The target is dual specificity protein phosphatase 15, a member of a family of enzymes that remove phosphate groups from proteins. The site is a largely helical surface with a hydrophobic patch formed by V8, L9, V103, V106, L109, V114 and A117. Charged residues border it, with R78 and R147 toward one end and D113 and E116 toward the other, and the C-terminal stretch from F154 to L169 runs alongside.

Target sequence: MGNGMTKVLPGLYLGNFIDAKDTDQLGRNKITHIISIHESPQPLLQDITYLRISVADAPEVPIKKHFKECINFIHCCRLNGGNCLVHCFAGISRSTTIVTAYVMTVTGLSWRDVLEAIKATRPIANPNPGFRQQLEEFGWGSSRKLRRQPEGRFGRSPLPAAGAARALL

Starting binder sequence: DVEEMIEEVERLAERLSKKNIELADKALFILRLLKARYRKGEISKEEFEKALKMFIRVLSKSLNQ

Structure prediction before any mutation:
Amino acid sequence: MGNGMTKVLPGLYLGNFIDAKDTDQLGRNKITHIISIHESPQPLLQDITYLRISVADAPEVPIKKHFKECINFIHCCRLNGGNCLVHCFAGISRSTTIVTAYVMTVTGLSWRDVLEAIKATRPIANPNPGFRQQLEEFGWGSSRKLRRQPEGRFGRSPLPAAGAARALL
Amino acid sequence: DVEEMIEEVERLAERLSKKNIELADKALFILRLLKARYRKGEISKEEFEKALKMFIRVLSKSLNQ
């Protein structure tokens, strides 16, 4: 796609560095929060709450150390009626990884299923192989621990797609 | 009609997101996944319609609770 930021969920967007500076898109999508993933500091826009993460797009970089912080930022934003953009330079690997980890936590889906769904609307989304391994490890344990954290923040919602739909997943 | 059911699931999930964000998120992402698989021919129209009807039923019930 490449034609602006991609809506991933109500209140959650994925994009590149141009999207993060595009005041028309930010205004249209009512963005209130930005996770900015970059290697160097950059100017901040007024009236936006930022979480800035210094992470290079390299397979050996432990992006997983930022998962919990980013997930809490996104979820707190969404629960309070805000709209969050998660971006890196290209909107391909780093930001997709963070968004994938978040969606895994909220939905319980595997990283492969989450990425397949993201690619349906953002075909360029493509975590590097090391980040994919970190998502796999996250799915084994840490995402489930976050889901179990108390008080309905992530909840346990029934969505038995009865019978046939469950079998298709 | 498949397209009408997709739109209905999306409407219900958007409404539900204010009351049960986790169920809404699951529905929207599973819908997106099933749409992609249907477009690729990996699931049949009949299988997809069954899933869509079930999502509408579950989401509607949750909105009424």
């Amino acid at each position: 796609m490449g034609n602006g930021m991609t809506k991933v969920l109500p209140g959650l967007y994925l994009g590149n560095f141009i999207d993060a500076k595009d005041t028309d898109q930010l205004g249209r999508n009512k963005i209130t929060h930005i996770i900015s993933i970059h290697e160097s500091p950059q100017p901040l826009l007024q009236d936006i709450t930022y979480l800035r993460i210094s992470v290079a797009d390299a397979p050996e970089v432990p992006i997983k150390k930022h998962f919990k912080e980013c997930i809490n930022f996104i979820h707190c934003c969404r629960l309070n009626g805000g709209n969050c953009l998660v971006h890196c330079f290209a909107g391909i690997s780093r930001s997709t990884t963070i968004v994938t980890a978040y969606v895994m936590t909220v939905t319980g889906l595997s990283w492969r299923d989450v990425l397949e769904a993201i690619k349906a609307t953002r075909p360029i989304a493509n975590p590097n192989p090391g980040f994919r391994q970190q998502l796999e490890e996250f799915g084994w344990g840490s995402s489930r621990k976050l889901r179990r954290q108390p008080e309905g923040r992530f909840g346990r919602s029934p969505l038995p797609a009865a019978g046939a739909a469950r079998a298709l997943l | 009609d498949v397209e009408e059911m997709i739109e209905e699931v999306e409407r219900l999930a958007e409404r539900l997101s204010k009351k049960n964000i986790e169920l809404a998120d699951k529905a929207l992402f599973i819908l997106r996944l099933l749409k992609a698989r249907y477009r690729k021919g990996e699931i049949s129209k009949e299988e997809f319609e069954k899933a869509l009807k079930m999502f509408i039923r579950v989401l509607s019930k949750s909105l009424n609770q």

The binder is a helical minibinder of 65 residues that meets the target mainly through its second helix. Its F29 sits in the hydrophobic patch, its D25 pairs with target R78, and its R37 and K40 reach the acidic edge. All complexes described here are modelled, so every binding outcome is a prediction and not a measurement. Each step makes one swap in the binder and is compared with the baseline, the best design up to that point.

The first step is R32N, in the second helix, and predicted affinity is lower. The arginine donates a hydrogen bond to the backbone of target V8 and rests against target A117. The shorter asparagine keeps only the A117 contact. Losing the hydrogen bond may contribute, as may asparagine's poor fit to a helix. R32 stays.

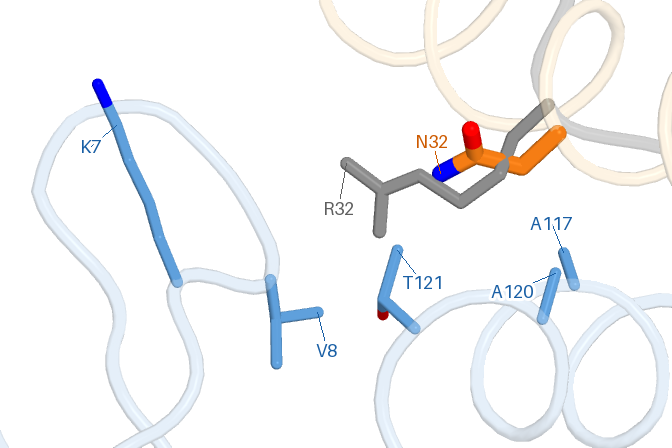
R32N near target V8 and A117, with the old side chain in gray, the new one in orange and target residues in blue. The close-ups each come from a single predicted structure, whose polar contacts are dashed; the text goes by what most predictions agree on, which may be fewer bonds.

With L33R, one position along, the modelled interface deteriorates sharply. The leucine lies against target D113 and E116. Arginine forms a salt bridge with D113 and also touches target E116, A117 and L169, but binder R37 loses its own salt bridges to both acids. The new charge seems to compete for partners that are already taken, and the swap is dropped.

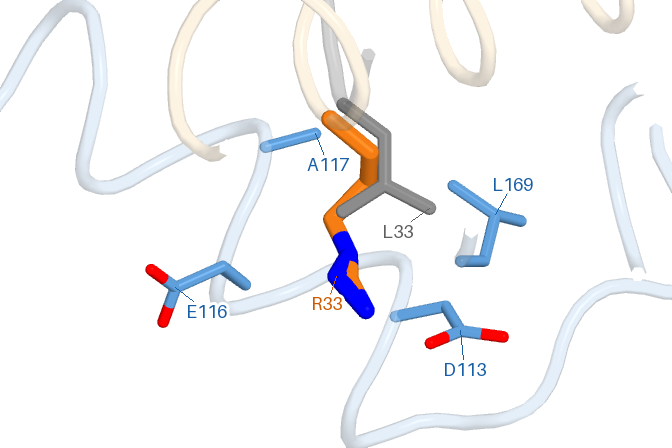
L33R with target D113, E116, A117 and L169.

I30A, also in the second helix, is predicted to boost binding. The isoleucine touches target L109, whereas alanine has no steady contact with the target. Elsewhere, binder S17 now meets target P10 and binder L28 meets target L9. A plausible reading is that a small side chain lets the helix settle more comfortably against the site. I30A enters the baseline.

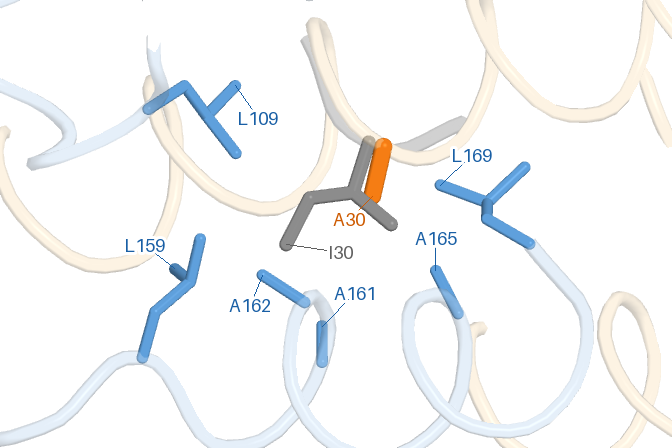
I30A with target L109, A162, A165 and L169.

L33M gives a predicted loss. In the new baseline, the leucine contacts target D113, E116 and L169. Methionine keeps D113 and L169 but trades E116 for target L109, and binder R37 again loses both salt bridges. Since an uncharged replacement disturbs R37 too, leucine's compact, branched shape probably matters for keeping that neighbour in place. L33 is retained.

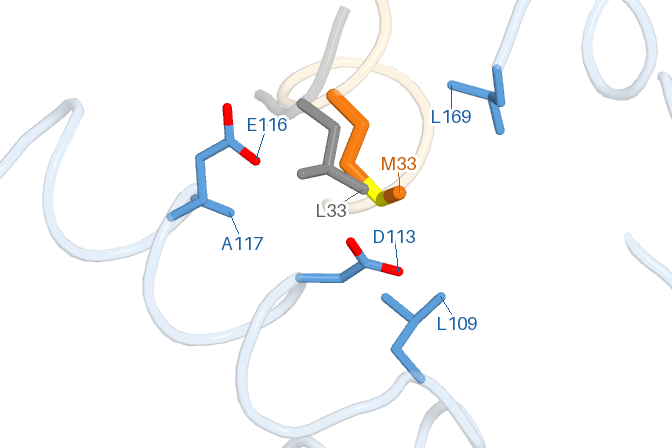
L33M with target L109, D113, E116 and L169.

For K26Q, in the second helix, the predicted effect is negative. The lysine lies along target T107 and L159 and hydrogen bonds to the backbone of target S157, while its positive charge sits close to target R147. Glutamine removes that repulsion, keeps the other contacts and adds a hydrogen bond to the L159 backbone. This looks favorable, so the contacts do not explain the result. The baseline keeps lysine.

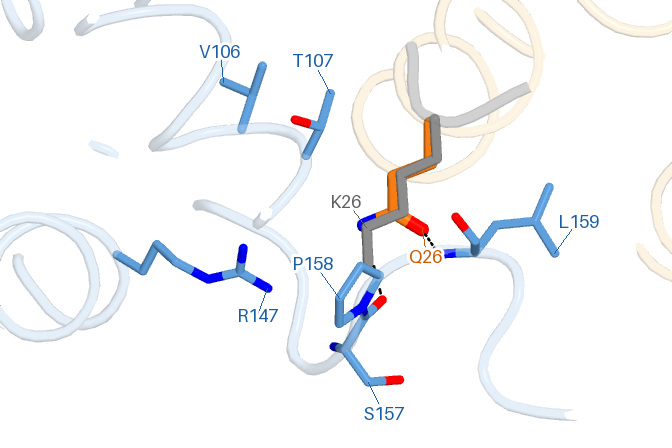
K26Q with target T107, R147, S157 and L159.

The next step, A30F, is predicted to diminish binding. Where alanine makes no steady contact, the phenyl ring reaches target L109, L168 and L169, and the binder shifts on the target. Alanine now compares favorably with both isoleucine and phenylalanine, which suggests that bulk here interferes with how the helix sits, even when it adds hydrophobic contact. A30 remains.

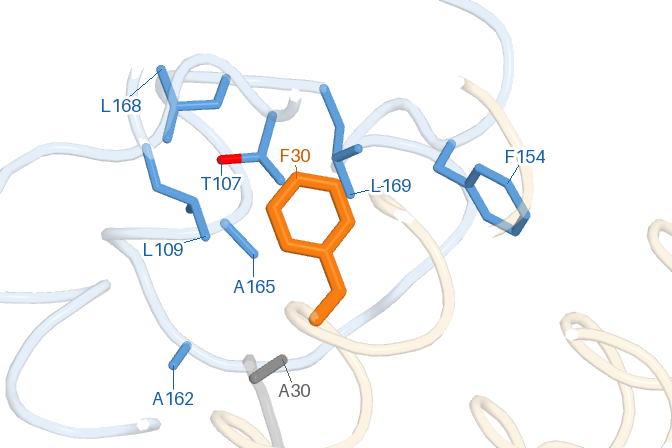
A30F with target L109, L168 and L169.

L33D brings a large predicted loss. The model no longer places the binder with confidence, so there are no reliable new contacts to read. The leucine it replaces lies against target D113, E116 and L169, and an aspartate there would put a negative charge beside the acids while removing hydrophobic surface. That is a likely cause, and the swap is discarded.

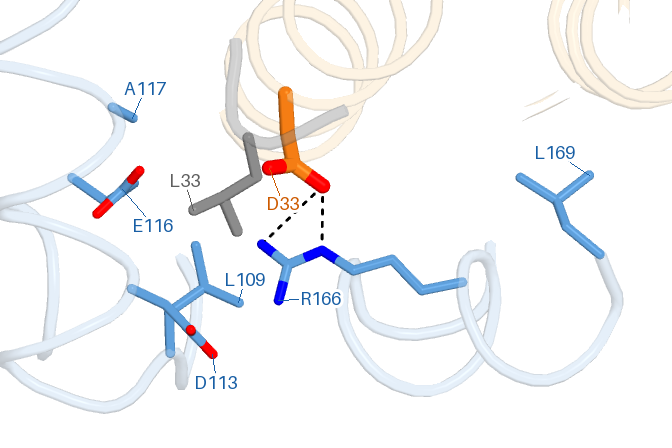
L33D with target D113, E116 and L169.

After L28P, predicted affinity is much lower. The leucine covers target L9 and P10, while the proline variant has no dependable binding position. Proline lacks the backbone NH that a helix needs for its hydrogen bonding, and position 28 is well inside the main binding helix. The damage therefore probably extends beyond one side chain's contacts. The baseline is unchanged.

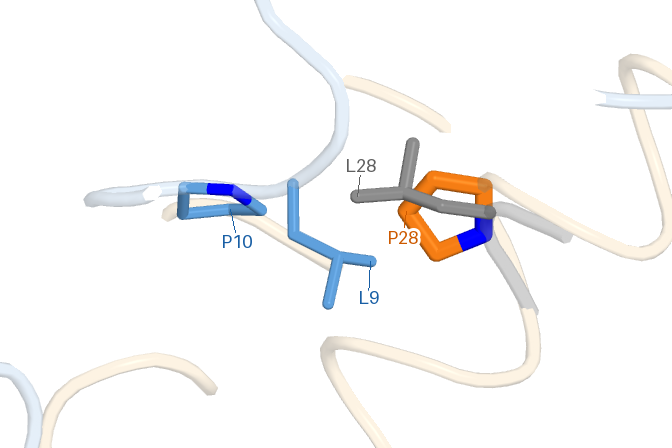
L28P with target L9 and P10.

K26R leaves predicted binding about where it was. Arginine reproduces the lysine's arrangement, lying along target T107 and L159, bonding to the S157 backbone and holding a positive charge near R147. Binder E47 loses its contact with target L168, at no evident cost. The two long, basic side chains appear interchangeable here, and the swap is not adopted.

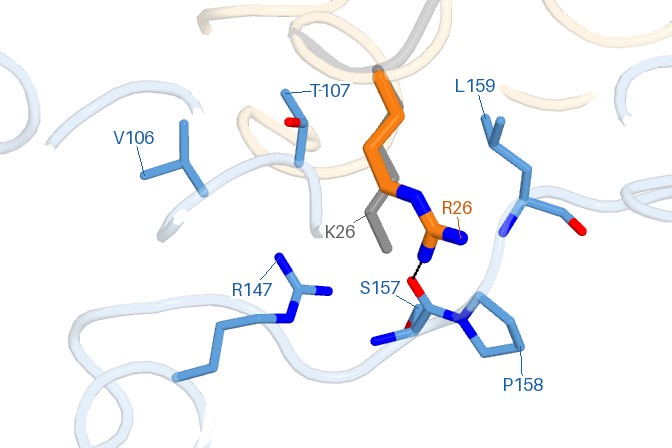
K26R with target T107, R147, S157 and L159.

With F29M, the modelled interface improves. Phenylalanine sits among target V8, L9, V103, V114, A117 and I118. Methionine keeps V8, L9 and V103, gives up the others and reaches target T107 and L109, while binder V58 in the third helix picks up target P160. A flexible hydrophobic chain may follow the contours of this patch better than a rigid ring. F29M joins I30A in the baseline.

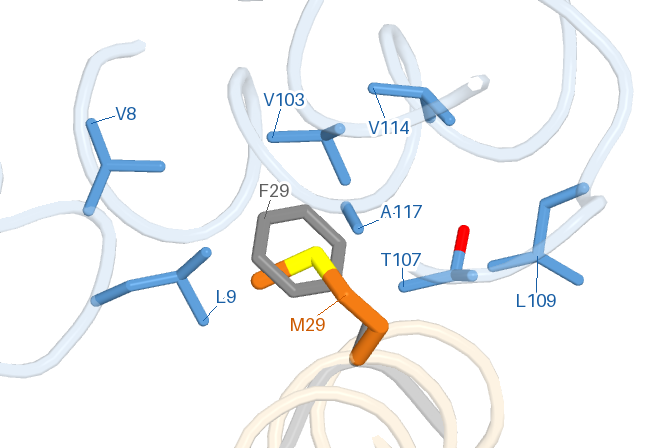
F29M with target V8, L9, V103, T107, L109, V114 and A117.

The predicted effect of L28F is neutral. The ring covers target L9 and P10, just as leucine does. Binder R32 gains a hydrogen bond to the backbone of target K7 and a contact with T121. Against that, binder L33 and L34 lose target L169, and binder E22 loses a hydrogen bond to the backbone of target R156. These changes may offset one another, and leucine stays.

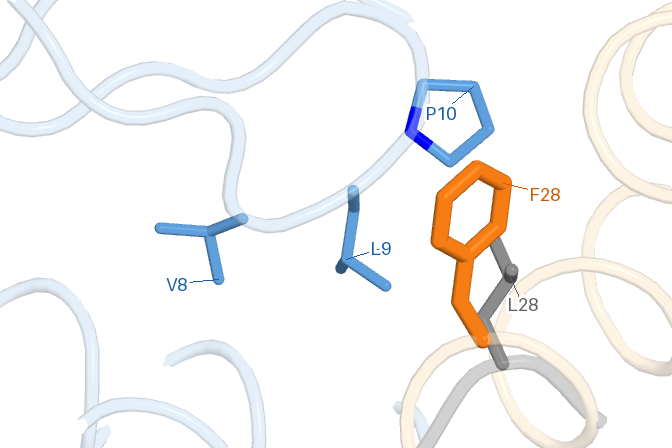
L28F with target V8, L9 and P10.

K26L yields a predicted gain. Leucine gives up the lysine's contact with target L159 and its bond to the S157 backbone, keeps T107, and now touches target L109, A162 and R166. Binder E22 rearranges as well, leaving target R156 and S157 to form a salt bridge with R147 and lie against V106 and F154.

Removing the positive charge cannot be the whole explanation, because glutamine also does that and is predicted to bind less well, although in an earlier baseline. The benefit more likely comes from leucine's hydrophobic fit together with the new pairing of E22. K26L is carried forward.

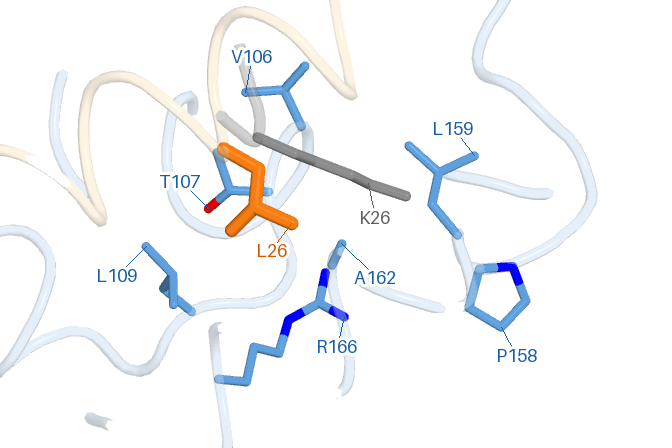
K26L with target T107, L109, L159, A162 and R166.

E14D, in the first helix, makes little difference to predicted affinity. The glutamate forms a salt bridge with target K7 and touches P10. Aspartate, shorter by one carbon, holds neither contact, and binder S17 also loses P10, among other small rearrangements. The salt bridge lies at the rim of the interface, where exposure to water probably limits its value. E14 is kept.

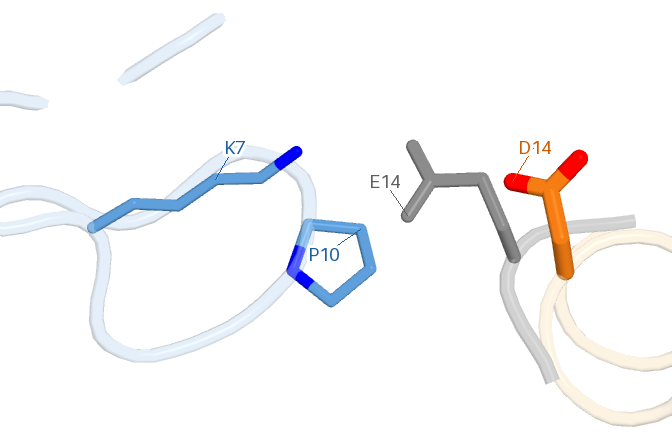
E14D with target K7 and P10.

Predicted binding also holds steady with N20D, in the loop leading into the second helix. The asparagine only grazes target L159, and aspartate makes no lasting contact. With so little interaction either way, the position seems to tolerate the added charge. The baseline keeps N20.

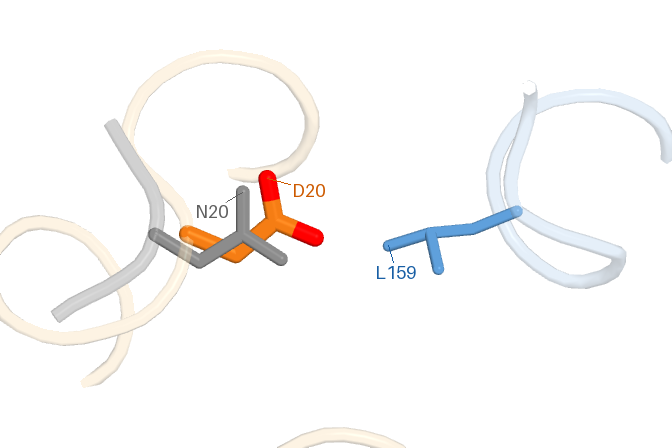
N20D beside target L159.

L28F is tried again, now alongside L26, and the modelled interface is neither better nor worse. Both side chains contact target L9 and P10, although with the ring present binder E14 and S17 lose P10. The same result in two backgrounds suggests that either hydrophobic residue covers this spot adequately. L28 stays.

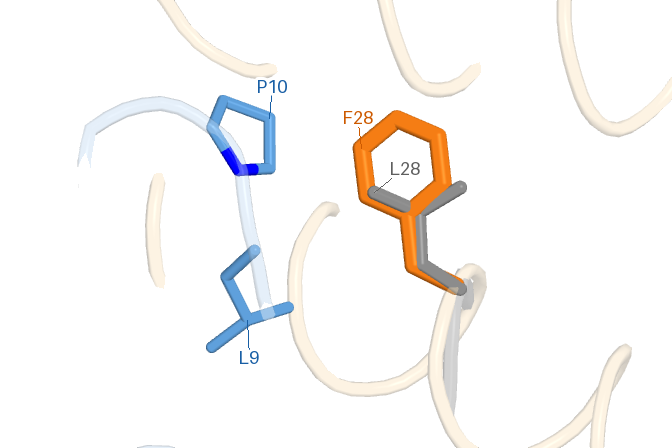
L28F with target L9 and P10.

R32L has no clear effect on predicted affinity. Leucine keeps the contact with target A117 but loses the arginine's contact with T121 and its hydrogen bond to the V8 backbone. Binder L23, L26 and V58 also lose touch with target L159, R166 and A161, respectively. The hydrogen bond is thus dispensable in this background, and its loss alone may not account for the R32N result. Leucine may compensate through hydrophobic contact and a stronger helical preference than asparagine. R32 is retained.

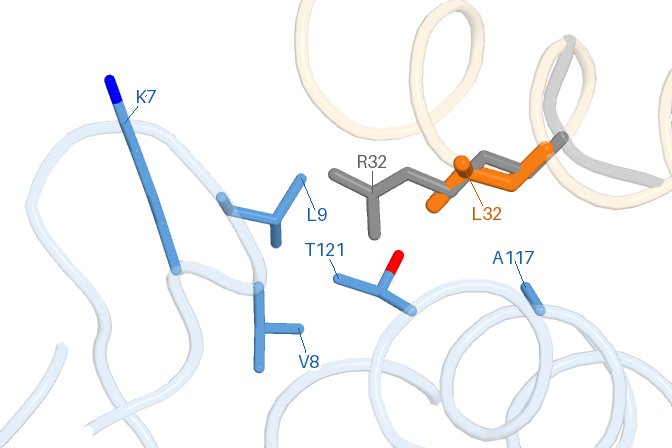
R32L with target V8, A117 and T121.

The best design overall combines K26L, F29M and I30A. Its predicted binding is far better than that of the starting binder, and its interface is modelled with confidence.

Final binder sequence: DVEEMIEEVERLAERLSKKNIELADLALMALRLLKARYRKGEISKEEFEKALKMFIRVLSKSLNQ

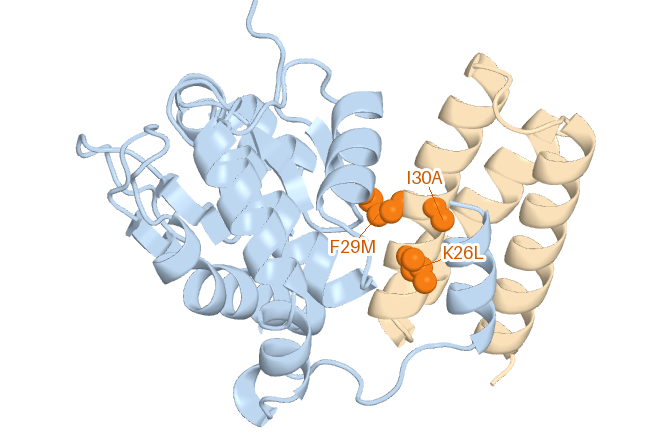
The whole final complex, with the target in pale blue, the binder in pale orange and the side chains that differ from the start as orange spheres.

For this target, the predictions favor an unbroken helix laid across the hydrophobic patch, with binder positions 26, 28, 29 and 33 carrying the central contacts. They favor leucine at 26, against target T107, L109 and A162, and flexible methionine at 29, which in the final model lies among target L9, V103, V114 and A117. Position 30 does best with a small side chain. Position 28 accepts leucine or phenylalanine over target L9 and P10, position 32 accepts arginine or leucine, and position 33 prefers leucine to every replacement tried.

Around that core, the best model pairs binder E22 with target R147, binder D25 with target R78, binder R37 with target D113 and E116, and binder K40 with target E116, though none of these binder residues is tested by a swap of its own. Positions 14 and 20 both tolerate aspartate. The predictions argue against proline at 28, either charge or methionine at 33, bulk at 30, glutamine at 26 and asparagine at 32.